Researcher: The target is an SMI1/KNR4 family protein from Kineosporia: MSPTSSAEWQQFLTEFSARRPYAPEWGAQPPNQEWHGREPATEAELSAAEQRLGTDLPPDLRNFLACSNGWQNLDELYGLHSAAELRWVNDPQHDLLDVWSSFEEIIEVISGCLIVLDDGSGVYGLLRPNEQPKPNQQAYSWAAGDGEDPVPYPSFSAMVTALAEGAHQPAGSGRPSS

The starting binder is an antibody Fv: VH: QVQLQESGPGLVAPSQSLSITCTVSGFSLTSKAVNWVRQPPGKGLEWLGMITRRGKTAYNSALKSRLSISKDNSKSQVFLKMNSLHTDDTARYYCARLESYHFDYWGQGTTVTVSS VL: DIVLTQSPASLSASVGETVTITCRASGNIYKHLAWYQQKQGKSPQLLVYYASNLADGVPSRFSGSGSGTQYSLKINSLQPDDFGSYYCQHSNGRRTTFGGGTKLEIK

Predicted starting complex, target first:
């Protein structure tokens, strides 16, 4: 089930947390055995992100952030951005367009996306908040550091559900330290 | 235990084609990409190209017209072919596994000499 | 494509000294830079990835640093086993380039 409402997200993330060790990013807080997410984003934080980005956030992303303002537990959802961390792919602080400029098909896909996940080791989650070039390709997971093409999903919640099932967790992969 | 091993012809005449096989073990070619790198005697490392786990390829721009990389996932083999050989193609040829923007495992390499 | 300029091309140093090798990228590579050691007649071996992370089994006297376009490999307390060639490398996941190499000779 792909969560979209706040209640669905709360249930999904609580069940996800229960099946995994509490392992927050380095510099860890005391354990929270029942909830591995972050504090909910406030409406002010969500509105500030939408104003900064010049777009409304899709409801499933917006409701996720209202349950957990990003995800920093060292699990399959590690690196999901907070509202403040959301950026366009073409933001000058993220040179993905320049790095991939020789791959026209990839540039076409990733242009016009927000970066909604960055795990620090070459995996990105991307989301088109606006017009989609094809139906059911609103979000992508992208193991760029492994040289892969972006993998499409119909929504942010579908992408997150696939990640939670291990879509880009290759056997023996280490987590980055930086 | 992850291993990569190259095998190639050793000596090849100019204008002929080179074929090298990289046999991998300890991981699946459906989970990791493999890159080809060469090193002429006494010189540095030169990247040749790569094949992703899903079969996409990329090549060194200067050599692209002469290179072809393919694989057989069921045999755990990656293939490098280079056409129209020159004596300047004499080198040790390596395959290496890509992991998050770097090469964590390398084969021992195989030396190919292009000479009449 | 990214060009990596590695310096010095060769370096002589005594056991116990500290040496630094540099790698300059033609554009921002966002710490996607690795360092390899290659001993004579052997395959390259990974020392450092993501600019500063030591690969498993690499002694702590090796350290990498840098960001943007400027990167360094430092070897403290040089040992006889450290001589050989060193290469920096950038990859965007699909295309790769290497620095020209640094030959480290022990006096």
């Amino acid at each position: 089930m792909s969560p979209t409402s706040s209640a669905e997200w709360q249930q999904f993330l609580t069940e996800f947390s229960a099946r995994r060790p509490y392992a927050p990013e380095w510099g860890a807080q005391p354990p929270n055995q029942e909830w591995h997410g972050r504090e909910p984003a406030t409406e002010a934080e969500l509105s500030a992100a939408e104003q900064r980005l010049g777009t409304d956030l899709p409801p499933d992303l917006r409701n996720f952030l209202a349950c957990s303002n990003g995800w920093q537990n060292l699990d399959e959802l590690y690196g999901l951005h907070s509202a403040a961390e959301l950026r366009w792919v073409n933001d000058p602080q993220h040179d993905l367009l320049d790095v991939w400029s020789s791959f026209e098909e990839i540039i076409e896909v990733i242009s016009g996306c927000l970066i909604v996940l960055d795990d620090g080791s070459g995996v990105y989650g991307l989301l088109r908040p606006n017009e989609q070039p094809k139906p059911n390709q609103q979000a992508y997971s992208w193991a760029a550091g492994d040289g892969e093409d972006p993998v499409p999903y119909p929504s942010f919640s579908a992408m997150v559900t696939a990640l939670a099932e291990g879509a880009h967790q290759p056997a023996g992969s280490g987590r980055p330290s930086s | 235990q992850v291993q990569l091993q190259e095998s190639g012809p050793g000596l090849v005449a100019p204008s002929q084609s080179l074929s090298i096989t990289c046999t991998v073990s300890g991981f699946s070619l459906t989970s990791k990409a493999v890159n080809w790198v060469r090193q002429p005697p006494g010189k540095g490392l030169e990247w040749l190209g790569m094949i992703t786990r899903r079969g996409k390829t990329a090549y060194n721009s200067a050599l692209k017209s002469r290179l072809s990389i393919s694989k057989d996932n069921s045999k755990s083999q990656v293939f490098l072919k280079m056409n129209s050989l020159h004596t300047d193609d004499t080198a040790r040829y390596y395959c290496a596994r890509l992991e998050s923007y770097h090469f964590d495992y390398w084969g021992q390499g195989t030396t190919v000499t292009v000479s009449s | 494509d990214i060009v990596l300029t590695q310096s010095p091309a060769s370096l002589s140093a005594s056991v116990g000294e500290t040496v630094t090798i540099t790698c300059r990228a033609s554009g921002n590579i966002y710490k996607h830079l690795a360092w390899y050691q290659q001993k004579q007649g052997k395959s390259p071996q990974l020392l450092v990835y993501y600019a500063s992370n030591l690969a498993d089994g690499v002694p702590s006297r090796f350290s990498g640093s840098g960001s943007g376009t400027q990167y360094s490999l430092k070897i403290n307390s040089l040992q006889p086993d450290d001589f050989g060639s060193y290469y920096c490398q950038h990859s965007n996941g699909r295309r790769t380039t290497f620095g020209g190499g640094t030959k480290l000779e022990i006096k």

What is the site like?

Modeller: A helical stretch carrying Val99 and Trp100 lies near Phe103 and an acidic, glycine-rich loop running from Ala144 to Asp149. Binder residues are marked HC or LC and numbered sequentially along each chain; unmarked residues are the target's. All structures and binding effects here are computational predictions, not measurements. Each mutant is built on the best design so far, the reference.

Researcher: Does LC H32L send binding up, down or nowhere?

Modeller: Up, by a large predicted margin. In CDR-L1, LC His32 has no stable contact, whereas leucine packs against Val99, and LC Tyr50 now reaches Ser121. Covering a hydrophobic side chain with another plausibly explains the gain. This becomes the reference.

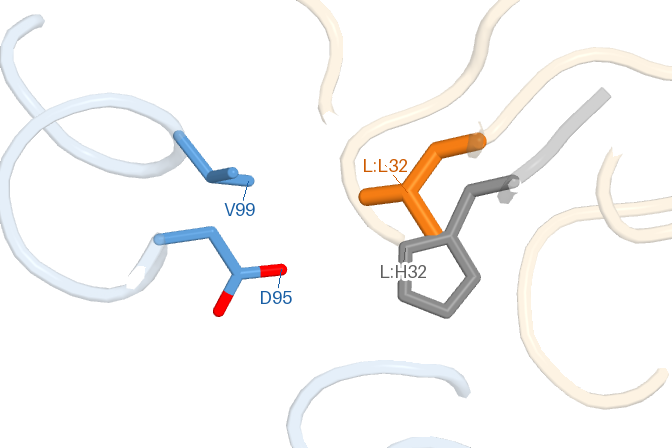
LC H32L near Asp95 and Val99, with the old side chain gray, the new one orange and target residues blue. Each close-up shows one of several predicted models, with close polar atoms joined by dashes; the text counts only contacts that most of the models share.

Researcher: What does HC A33I/S100G do?

Modeller: Decline, predicted to be steep. HC Ile33 presses on Asp146, which alanine only grazes, while glycine in CDR-H3 gives up HC Ser100's hydrogen bonds to Ser121 and Asp146. The pose shifts, and HC Tyr101 loses its backbone bond to Gly145. Either crowding or a looser loop could be responsible.

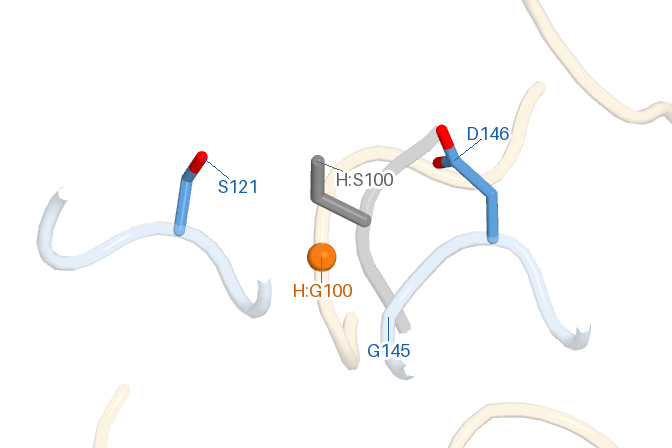
HC S100G with Ser121, Gly145 and Asp146.

Researcher: How does HC R54S with LC L32V compare with the reference?

Modeller: It probably underperforms. In CDR-H2, HC Arg54's salt bridge to Glu148 becomes a neutral hydrogen bond, and the shorter LC Val32 no longer holds Val99. Both losses may count.

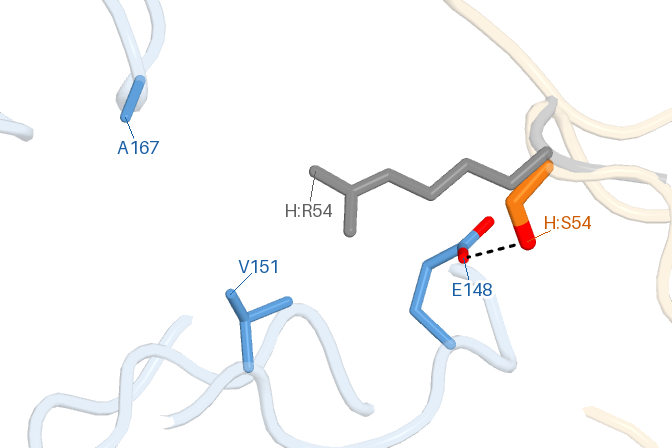
HC R54S with Glu148, Val151 and Ala167.

Researcher: Would HC K56N/Y101T make the complex more or less stable?

Modeller: Far less stable, by prediction, with no reliable pose. In the reference, HC Lys56 pairs with Asp149, and HC Tyr101 lies against Gly122, Ala144 and Gly145. The mutant removes both the charge and the ring, so their effects cannot be separated.

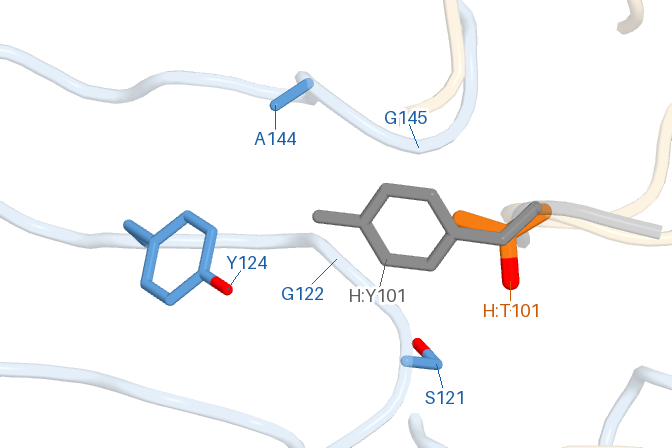
HC Y101T with Gly122, Ala144 and Gly145.

Researcher: Does LC N92T help, hurt or make no difference?

Modeller: It is predicted to be neutral. In CDR-L3, LC Asn92 hydrogen-bonds to the Val99 backbone, and threonine packs on that residue instead, apparently an even trade. Asparagine stays.

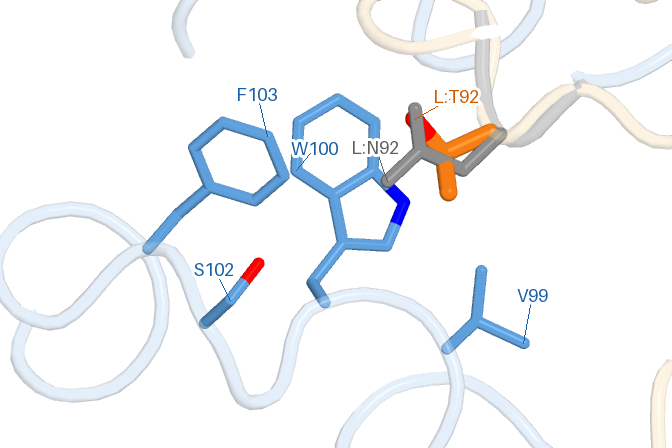
LC N92T beside Val99 and Trp100.

Researcher: How would a binder carrying LC L32F/R94F fare?

Modeller: Likely far worse than the reference. LC Phe32 keeps Val99 and adds His94. LC Arg94 packs on Trp100, Phe103 and Gly147, bonds to the Gly147 backbone and pairs with Asp149; phenylalanine keeps only the Phe103 and Gly147 packing. A ring cannot supply those polar links, though bulk at LC 32 may also cost something.

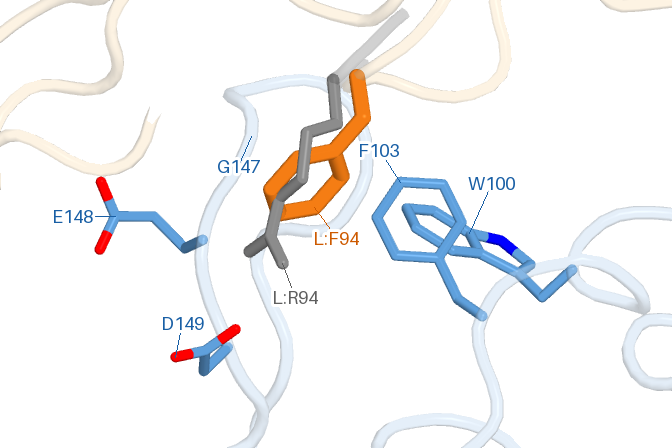
LC R94F with Trp100, Phe103, Gly147 and Asp149.

Researcher: Which way does LC R94S move binding?

Modeller: Down, in the prediction. Serine retains Phe103 and the Gly147 hydrogen bond but loses Trp100 and Asp149. It seems too short to span the hydrophobic patch and the acidic loop, and new hydrogen bonds elsewhere do not compensate.

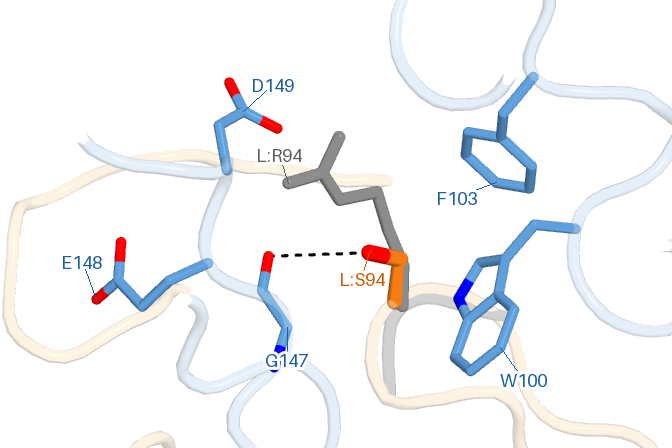
LC R94S with Trp100, Phe103, Gly147 and Asp149.

Researcher: And a verdict on HC L98I?

Modeller: Decline, as modelled. Both side chains rest on Asp146 from CDR-H3, but HC Thr52 and HC Arg54 lose their packing on Gly147 and Glu148. Branching nearer the backbone may disturb the fit, though the local contact does not explain it.

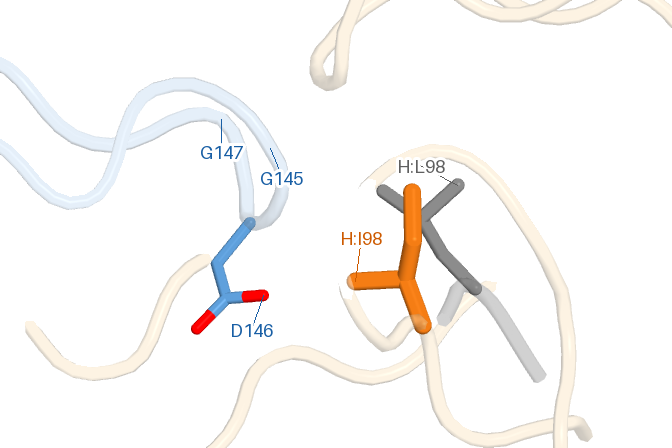
HC L98I with Gly145, Asp146 and Gly147.

Researcher: How does HC R53Y with LC Y30F measure up?

Modeller: It probably falls short of the reference, and it adopts a different pose. HC Arg53's salt bridge to Glu148 goes, with tyrosine meeting Asp118 and Gly120 instead. LC Tyr30 lies along Asp95, Asp98 and Val99 and hydrogen-bonds to Asp98, whereas phenylalanine lands on Asp146 and Gly147. Either lost polar link might help orient the antibody.

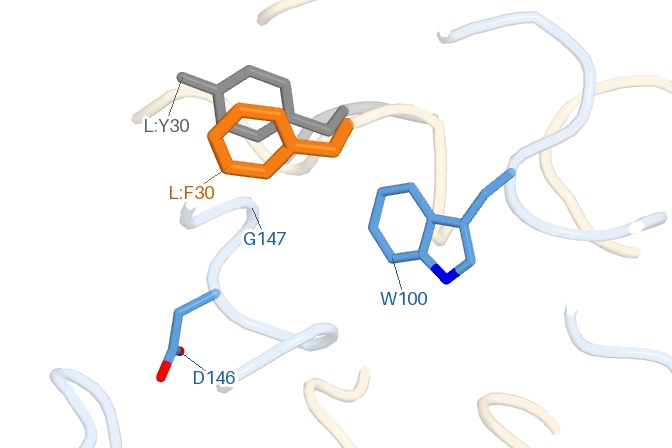
LC Y30F with Trp100, Asp146 and Gly147, the old binder laid onto the new pose.

Researcher: Is the complex more or less stable with HC T52N/Y101K?

Modeller: Much less stable, computationally, and no dependable pose emerges. In the reference, HC Thr52 sits against Gly147 and Glu148. Flexible, charged lysine looks a poor substitute for HC Tyr101's flat ring, but this pair alone cannot assign blame.

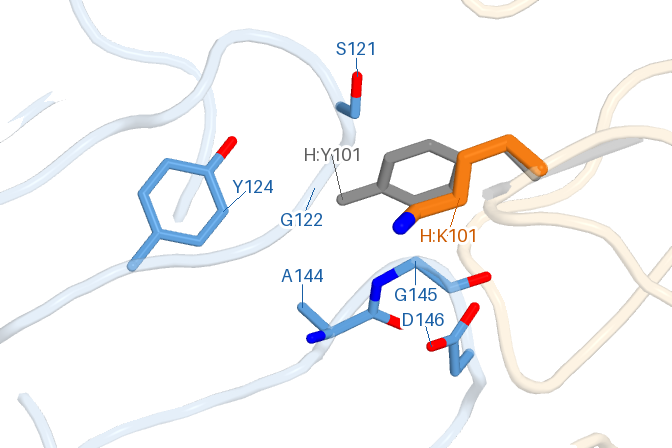
HC Y101K with Gly122, Ala144 and Gly145, the mutant laid onto the reference pose.

Researcher: How do you rate HC T30Y with LC R94S?

Modeller: It is expected to hurt. In CDR-H1, tyrosine reaches Pro170 where threonine has no lasting partner. LC Ser94 keeps Trp100 and the Gly147 bond but loses Phe103 and Asp149. The added contact does not appear to rescue the serine.

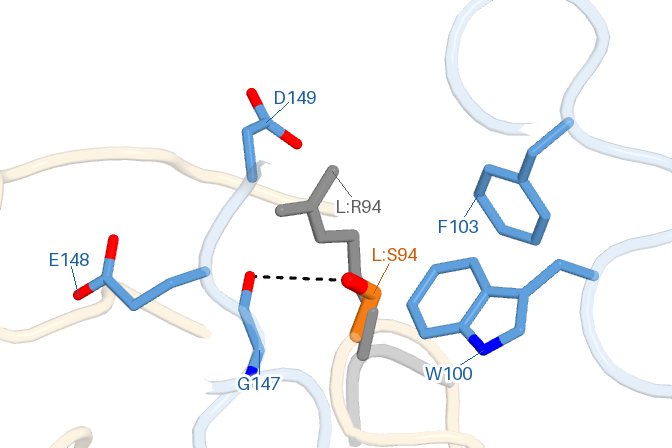
LC R94S in this double mutant, with Trp100, Phe103, Gly147 and Asp149.

Researcher: What if the binder carries HC T52N with LC R94Q?

Modeller: It likely fares better than the reference. HC Asn52 adds a hydrogen bond to the Gly147 backbone. LC Gln94 preserves arginine's packing and bonds to Asp149 and the backbones of Gly147 and Glu148. Amides seem well suited to this loop, though neither mutation can take sole credit. Both enter the reference.

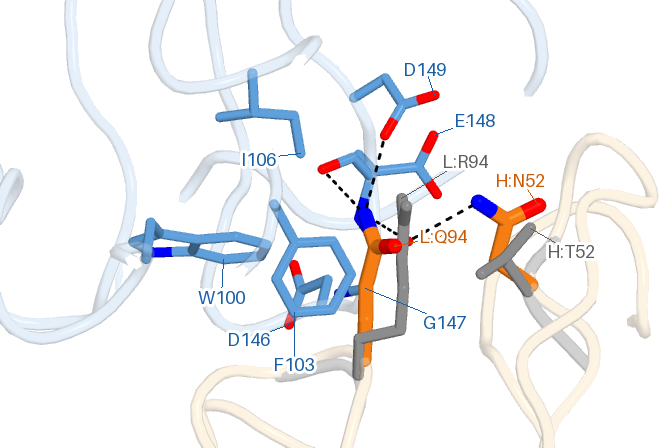
LC R94Q and HC T52N with Trp100, Phe103, Gly147, Glu148 and Asp149.

Researcher: Up, down or flat for HC Y101L?

Modeller: Sharply down, the prediction says, with no trustworthy pose. This mutation isolates the tyrosine, and hydrophobicity alone is evidently insufficient. Gly122, Ala144 and Gly145 offer mostly backbone, which a flat ring probably covers best. That also fits the threonine and lysine mutants.

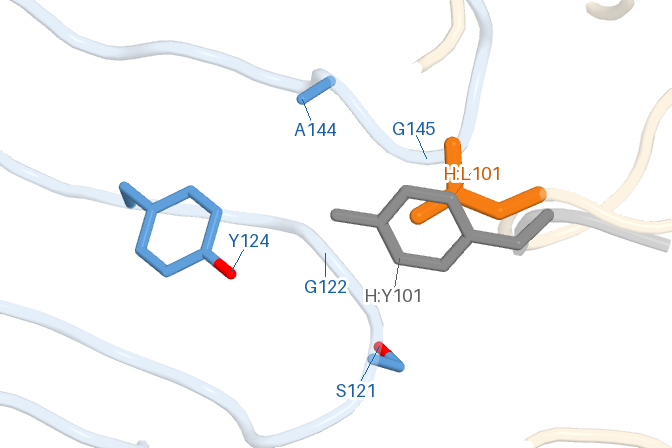
HC Y101L with Gly122, Ala144 and Gly145.

Researcher: Can you sum up HC N52Q?

Modeller: Decline is the prediction. Glutamine keeps the Gly147 interactions, packs on Glu148 and bonds to Asp149, so the contacts do not explain the drop. The longer side chain may cost more to hold in place.

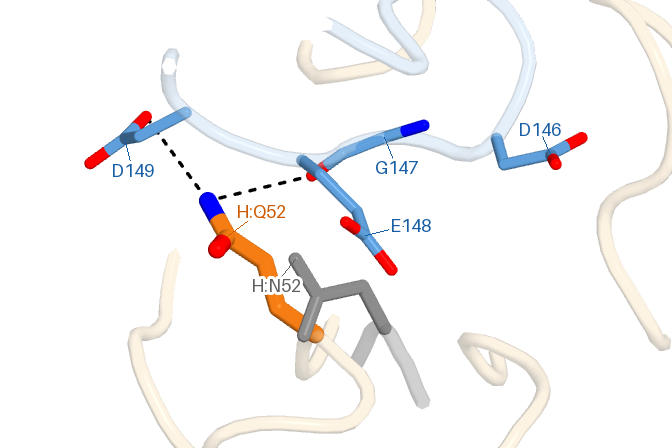
HC N52Q with Gly147, Glu148 and Asp149.

Researcher: Where does HC E99H with LC N92K stand?

Modeller: It probably matches the reference. Histidine removes HC Glu99's like charge near Asp146 but only skims the loop. LC Lys92 trades asparagine's Val99 bond and Trp100 packing for a salt bridge and backbone bond to Asp98, plus Val99 packing. The pose shifts, and the better charge pairing brings no computed gain, so neither is kept.

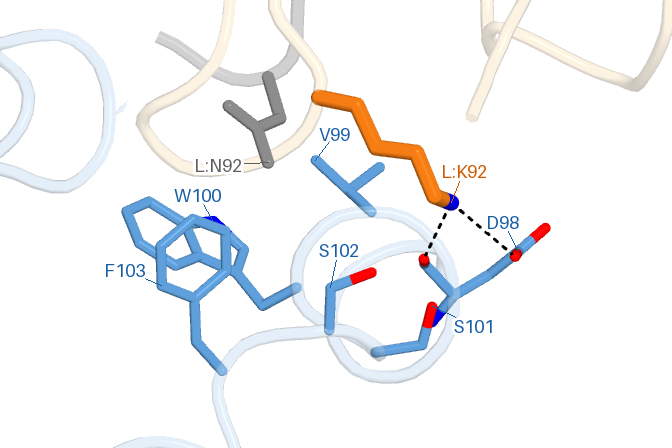
LC N92K with Asp98, Val99 and Trp100.

Researcher: Would LC Y30L/R95L stabilize or destabilize the complex?

Modeller: It is predicted to be more stable. LC Leu30 gives up tyrosine's contacts with Asp95 and Asp98 and settles on Leu96 and Val99, while LC Asn28 picks up Asp98. LC Leu95 packs on Phe103 as arginine does, without the charge. Both plausibly suit these hydrophobic partners, and the pair joins the reference.

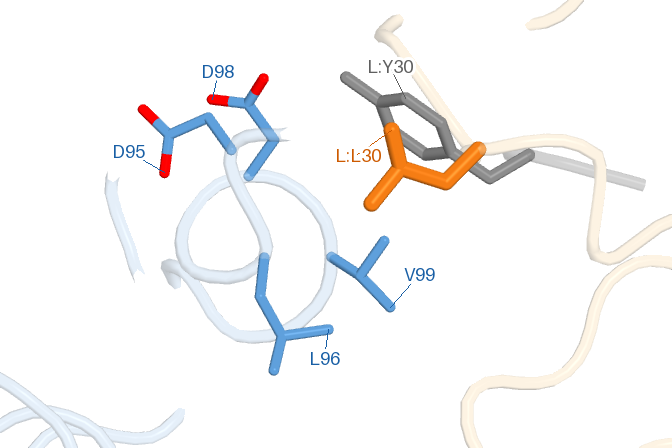
LC Y30L with Asp95, Leu96, Asp98 and Val99.

Researcher: Is LC N92E helpful, harmful or neutral?

Modeller: Harmful, as modelled. Glutamate packs on Val99, Trp100 and Phe103 and gains a backbone bond to Trp100, but the Val99 bond goes, and LC Gln94 loses Trp100. Negative charge beside a hydrophobic patch on an acidic surface may be the problem, since threonine, and lysine in its double mutant, are tolerated.

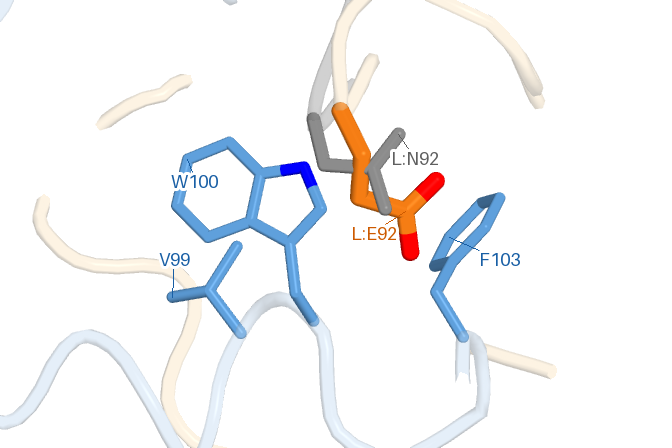
LC N92E with Val99, Trp100 and Phe103.

Researcher: Which design is best overall?

Modeller: The one carrying HC T52N and LC Y30L/H32L/R94Q/R95L, predicted with a confident interface to bind far better than the start: VH: QVQLQESGPGLVAPSQSLSITCTVSGFSLTSKAVNWVRQPPGKGLEWLGMINRRGKTAYNSALKSRLSISKDNSKSQVFLKMNSLHTDDTARYYCARLESYHFDYWGQGTTVTVSS VL: DIVLTQSPASLSASVGETVTITCRASGNILKLLAWYQQKQGKSPQLLVYYASNLADGVPSRFSGSGSGTQYSLKINSLQPDDFGSYYCQHSNGQLTTFGGGTKLEIK

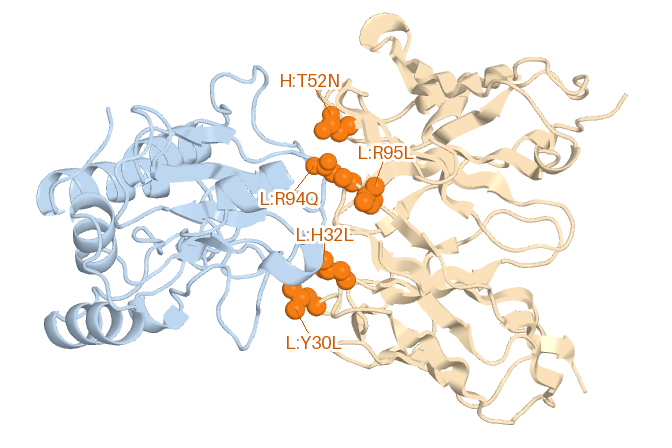
The final complex, target pale blue and binder pale orange, with side chains that differ from the start as orange spheres.

Researcher: What does this target want from a binder?

Modeller: The predictions favor tyrosine at HC 101 against Gly122, Ala144 and Gly145, with HC Ser100 and HC Leu98 beside it. They favor leucines at LC 30, 32 and 95 over Leu96, Val99 and Phe103, with the clearest evidence for LC 32. Along Gly147 to Asp149, they prefer asparagine at HC 52 and a long hydrogen-bond donor at LC 94, with glutamine in the best design. That design also keeps HC Arg53, Arg54 and Lys56 facing the acidic side chains, although those are only ever replaced alongside other mutations.

They argue against losing the HC 101 ring, lengthening HC 52, putting isoleucine at HC 98, shrinking LC 94 to serine or placing glutamate at LC 92. Extra contacts alone do not ensure better predicted binding.